Designing a minibinder for the chaperone HybE

The target is HybE from Burkholderiales, a chaperone of [NiFe]-hydrogenase assembly.

Target sequence: MEHRVSALVQFYRLVQTERMQGVPILNPALSVEAVGFRWGDDEQTVAEGVLITPWFMSLVRLPRAVEGHGGRVARKAVHGFGSERFEFIGAHDPAVGYHETCALFSPMGGFATQAQARETAEASLALLRPAPAPVPTPLPVAEPVPARRAFFTGRRGAPGAVA

Starting binder, 71 residues: SNPWAESLHRHVELILEEKGGEMTPEIKQQGEDLRKKVEDILAAGIPSPAKDREILQDWHDFIIILIVLNR

The site spans the target's strands (including Phe56, Lys76, Ile89 and Ala103), a helix (Phe11 to Arg19) and nearby loops (Val23 to Ile25, Val73, Ser106 and Pro107). The binder faces it with its first and third helices.

All structures and effects described here are computed predictions, not measurements. Each variant is made from, and compared with, the parent sequence, meaning the best design so far. Replacements carry forward only where stated.

1. Problem: Tell me whether the W59F variant gains or loses predicted affinity. Solution: It is predicted to lose affinity. In binder helix 3, Trp59 rests against target Ile25 and hydrogen-bonds to Ser106. Phenylalanine touches target Ser106 and Pro107 but leaves Ile25 and has no ring nitrogen to donate that bond, which probably explains the loss.

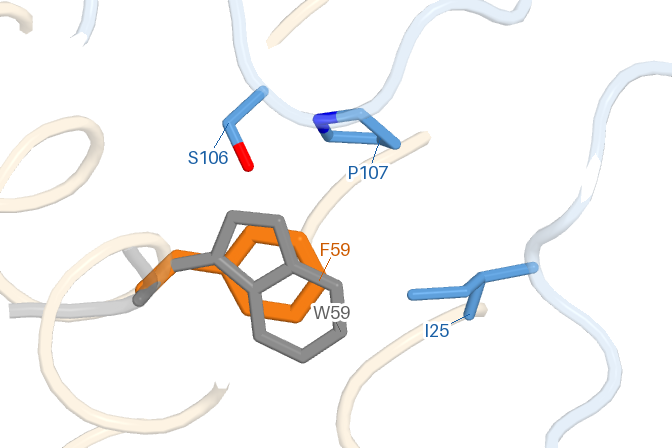
W59F beside target Ile25, Ser106 and Pro107, with the old side chain gray, the new one orange and target residues blue. The close-ups each come from a single predicted structure, whose polar contacts are dashed; some don't hold up in repeat predictions, and the text doesn't count them.

2. Problem: Is the L56N variant modelled as a weaker or stronger partner? Solution: Weaker, by prediction. Leu56, in binder helix 3, lies against target Ala103, Phe105 and Ser106, whereas asparagine only grazes Ala103 and Ser106. A polar amide seems poorly suited to this largely nonpolar patch.

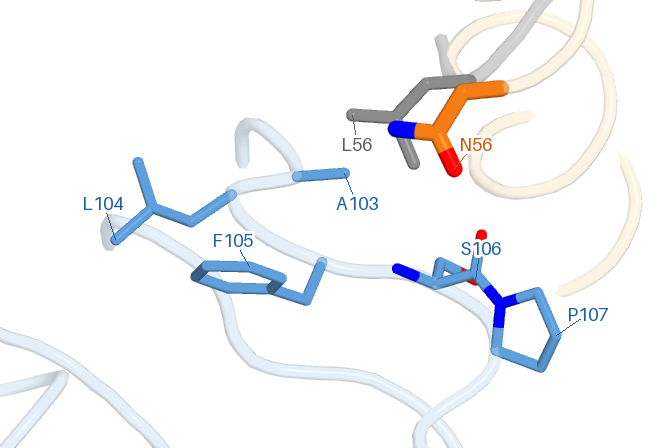
L56N with target residues Ala103 through Pro107.

3. Problem: If we swap in I15K, does the binder's predicted hold change? Solution: Yes, it is expected to hold far less well. Ile15, in binder helix 1, covers target Val23 and Ile25; lysine finds no lasting contact. The binder shifts, and its Trp4, Leu8 and His11 lose contacts too. This hydrophobic loop probably accommodates charge poorly.

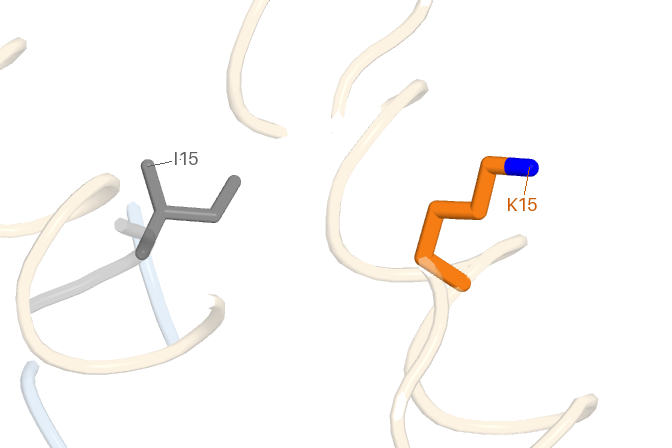
I15K, with the old binder laid onto the new pose and no target residue near enough to draw.

4. Problem: Tell me whether the L69F variant gains or loses predicted affinity. Solution: It gains in the prediction and becomes the parent sequence. Both side chains, late in binder helix 3, meet target Val73. Elsewhere, binder Ile67 reaches target Phe11, while binder Gln57 and Ile65 each give up an interaction. These mixed changes offer no clear explanation.

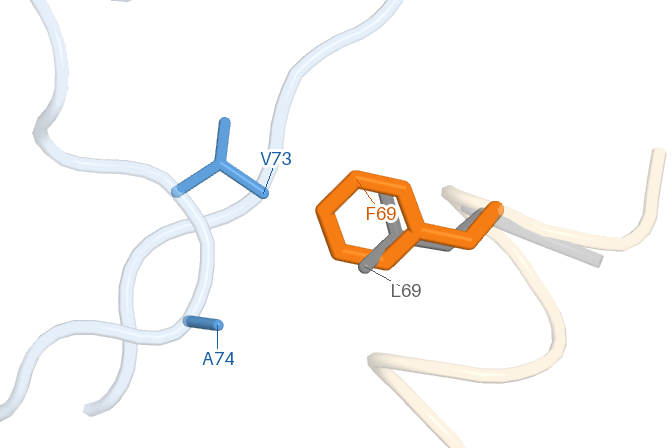
L69F beside target Val73 and Ala74.

5. Problem: Is the I63L/I67F variant modelled as a weaker or stronger partner? Solution: Stronger, by prediction, so both helix 3 replacements carry forward. Binder residue 63 moves from target Phe56 to Trp55. Binder residue 67 trades target Phe11, Val15 and Trp55 for Arg19 and Met20, keeping its backbone hydrogen bond to Arg19. In the shifted pose, binder Val68 leaves target Val73 for Phe11 and Tyr12, and its backbone also bonds to Arg19. Closer engagement of the target helix may help, though neither replacement can be credited alone.

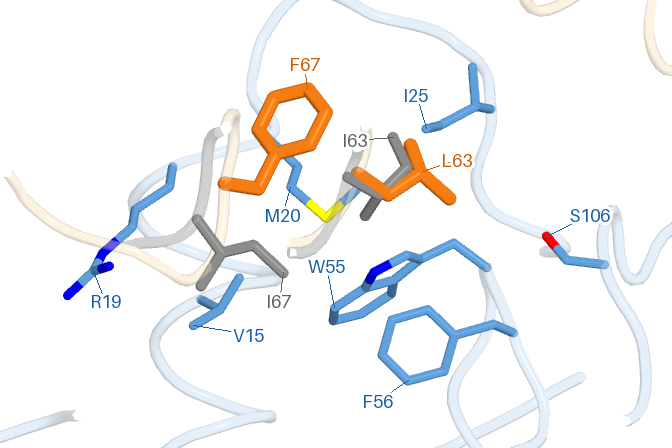
I63L/I67F among target Val15, Arg19, Met20, Ile25, Trp55, Phe56 and Ser106.

6. Problem: If we swap in W59T/F69Y, does the predicted hold change? Solution: Yes, the modelled hold is far weaker. Binder Thr59 still touches target Ser106 but loses tryptophan's hydrogen bond, while binder Tyr69 keeps phenylalanine's contact with target Val73. Helix 1 contacts also rearrange. Variant 1 casts suspicion on position 59, but the effects are not separated here.

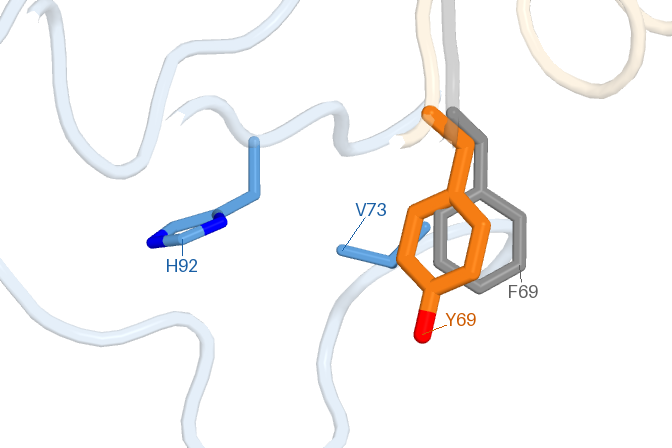
F69Y beside target Val73 and His92.

7. Problem: Tell me whether the K19S variant gains or loses predicted affinity. Solution: Neither; computed affinity is about the same. Lys19, in binder helix 1, leans on target Val23, which serine only brushes. The pose shifts and some other contacts lapse, but binder Glu18 reaches target Pro24, perhaps compensating.

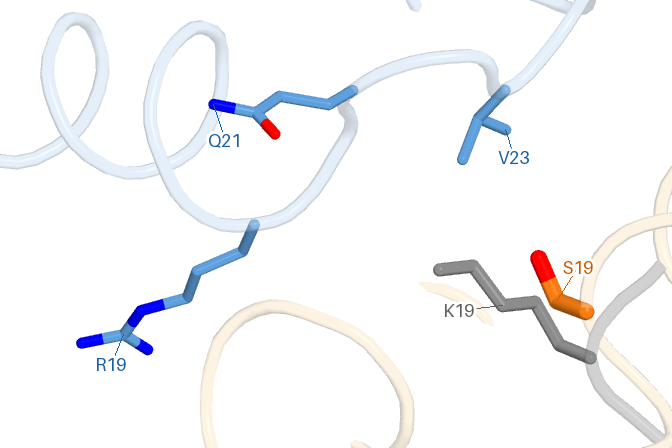
K19S with target Arg19, Gln21 and Val23.

8. Problem: Is the P47S variant modelled as a weaker or stronger partner? Solution: Apparently neither. In this binder loop, neither proline nor serine makes a lasting target contact, which may be why the replacement matters little.

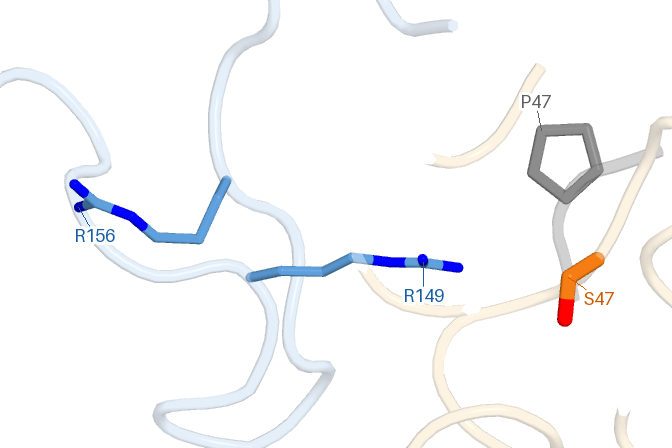
P47S with target Arg149 and Arg156.

9. Problem: If we swap in N70H, does the predicted hold change? Solution: Not really; the prediction is much as before. Asn70, in the binder's tail, has no steady partner, and histidine only skims target Arg19, seemingly too lightly to count.

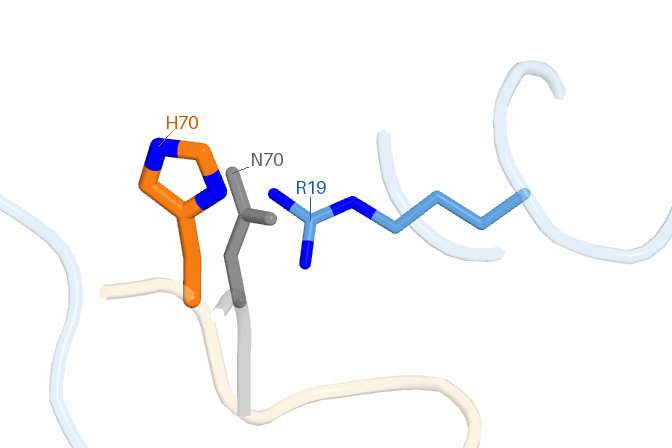
N70H beside target Arg19.

10. Problem: Tell me whether the I15V/F69L variant gains or loses predicted affinity. Solution: It is predicted to gain, and becomes the parent sequence. The smaller binder Val15 keeps target Ile25 but releases Val23. Binder Leu69 reaches target Ala74 and Ala91 as well as Val73. This reverses variant 4, so leucine may fit better in the pose adopted since, or valine may supply the gain.

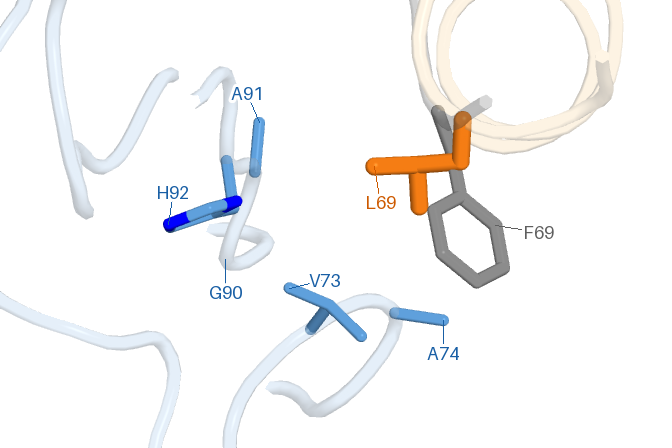
F69L among target Val73, Ala74, Gly90, Ala91 and His92.

11. Problem: Is the L8I variant modelled as a weaker or stronger partner? Solution: Far weaker, by prediction. Leu8, in binder helix 1, sits against target Pro107; with isoleucine, the binder cannot be placed reliably. Branching nearer the backbone might disturb the helix or its packing, but there are no dependable contacts to confirm this.

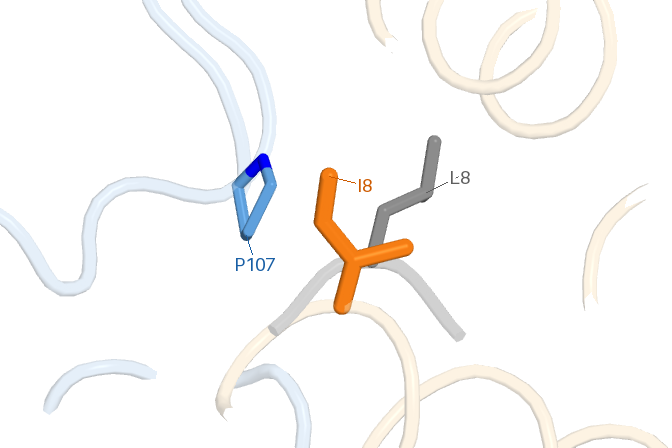
L8I beside target Pro107.

12. Problem: If we swap in R53P, does the predicted hold change? Solution: Not really; it computes as about the same. Arg53, in binder helix 3, only grazes target Phe86, and proline makes no steady contact. Although proline often disrupts helices, it seems tolerated here.

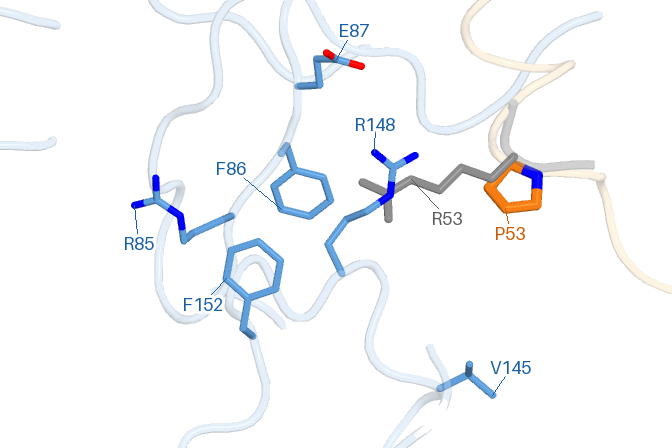
R53P with target Arg85, Phe86, Glu87, Val145, Arg148 and Phe152.

13. Problem: Tell me whether the I64Y/F67I variant gains or loses predicted affinity. Solution: It loses computed affinity. Binder Ile64 nestles against target Phe56 and Ile89, whereas the bulkier tyrosine meets Ala91. Binder Ile67 retains target Arg19 and Met20 but loses Val23 and the backbone hydrogen bond. The pose shifts, and binder His60 loses its bond to target Thr101. Either replacement could be responsible.

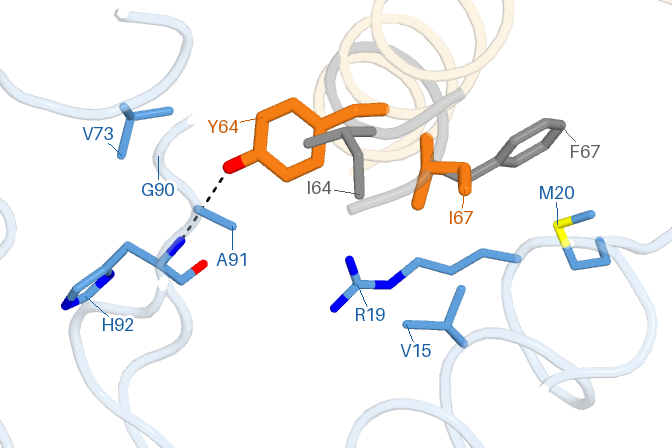
I64Y/F67I among target Val15, Arg19, Met20, Val73, Gly90, Ala91 and His92.

14. Problem: Is the L14D/V68K variant modelled as a weaker or stronger partner? Solution: Far weaker, the prediction suggests, with no trustworthy placement. In the parent sequence, Leu14 covers target Pro24 and Ile25, and binder Val68 meets target Phe11 and Tyr12. Charge probably suits these hydrophobic patches poorly, though each replacement's share is unknown.

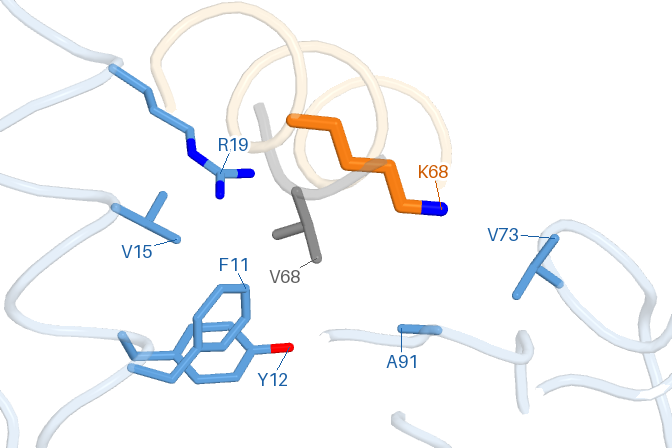
V68K laid onto the parent's pose, with target Phe11, Tyr12, Val15, Arg19, Val73 and Ala91.

15. Problem: If we swap in D61N/L63Y, does the predicted hold change? Solution: Yes, the expected hold falls sharply, and the pose becomes uncertain. In binder helix 3, Asp61 touches target Ile89 and forms a salt bridge with Lys76, which neutral asparagine cannot reproduce. Binder Leu63 lightly brushes target Ile25, Trp55, Phe56 and Ser106, where tyrosine might be crowded. Either or both could matter.

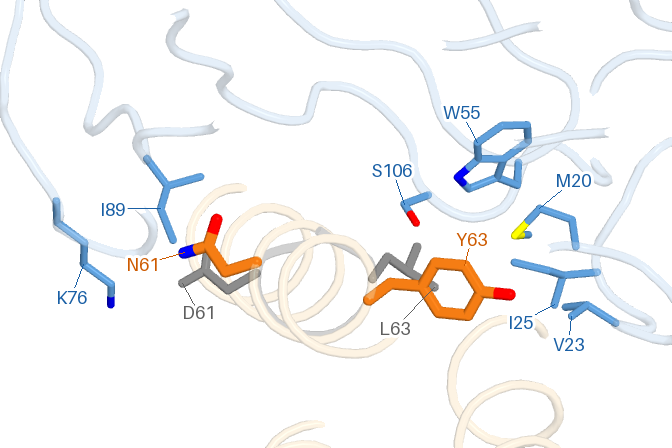
D61N/L63Y with target Met20, Val23, Ile25, Trp55, Lys76, Ile89 and Ser106.

16. Problem: Tell me whether the D61S variant gains or loses predicted affinity. Solution: It is predicted to lose a great deal, again without a reliable pose. This time binder Asp61 changes alone. Serine, like asparagine, offers target Lys76 no negative charge, supporting the inference that the salt bridge anchors the binder.

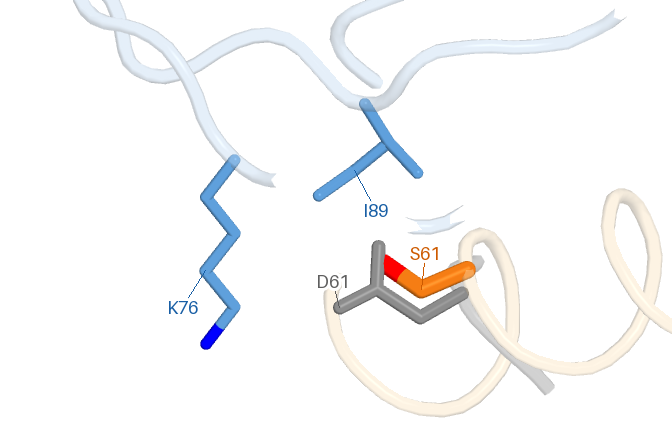
D61S beside target Lys76 and Ile89.

17. Problem: Is the W4Q variant modelled as a weaker or stronger partner? Solution: Apparently neither. Trp4, in binder helix 1, hydrogen-bonds to the backbone of target Ser106, while glutamine finds no lasting partner. That bond may be dispensable, or offset by binder Leu56 regaining target Phe105.

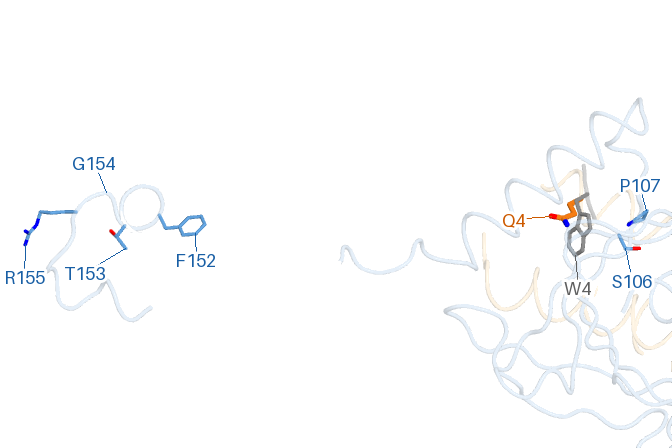
W4Q with target Ser106, Pro107 and Phe152 through Arg155.

The best design is variant 10, predicted to bind far better than the start. It carries I15V/I63L/I67F, with position 69 back at leucine.

Final sequence: SNPWAESLHRHVELVLEEKGGEMTPEIKQQGEDLRKKVEDILAAGIPSPAKDREILQDWHDFLIILFVLNR

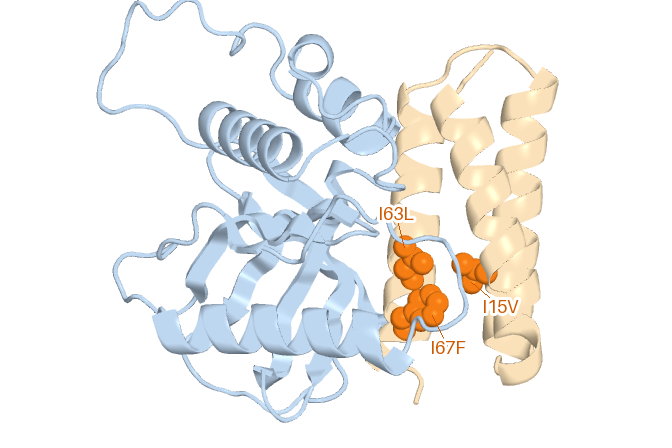
The final complex, with the target pale blue, the binder pale orange and side chains that differ from the start as orange spheres.

For this target, the predictions favor a mostly hydrophobic binder face with a few well-placed polar groups. In helix 3, they favor Asp61 opposite target Lys76, Trp59 bonding to target Ser106, and Leu56 against target Ala103. Binder His60 hydrogen-bonds to target Ser58 and Thr101, although no variant tests it. Evidence from paired replacements supports aliphatic Ile64 over target Phe56 and Ile89, Leu63 together with aromatic Phe67 near the target helix, and nonpolar Val68 against target Phe11 and Tyr12. The choice of leucine or phenylalanine at binder position 69 may depend on context.

In binder helix 1, the predictions favor leucine at position 8 against target Pro107, and nonpolar side chains at 14 and 15 against the target's Ile25 loop. Binder positions 4, 19, 47, 53 and 70 tolerate the replacements tried. The predictions argue against putting charge on the hydrophobic patches, neutralizing Asp61, shrinking Trp59, making position 56 polar, or treating isoleucine as interchangeable with Leu8.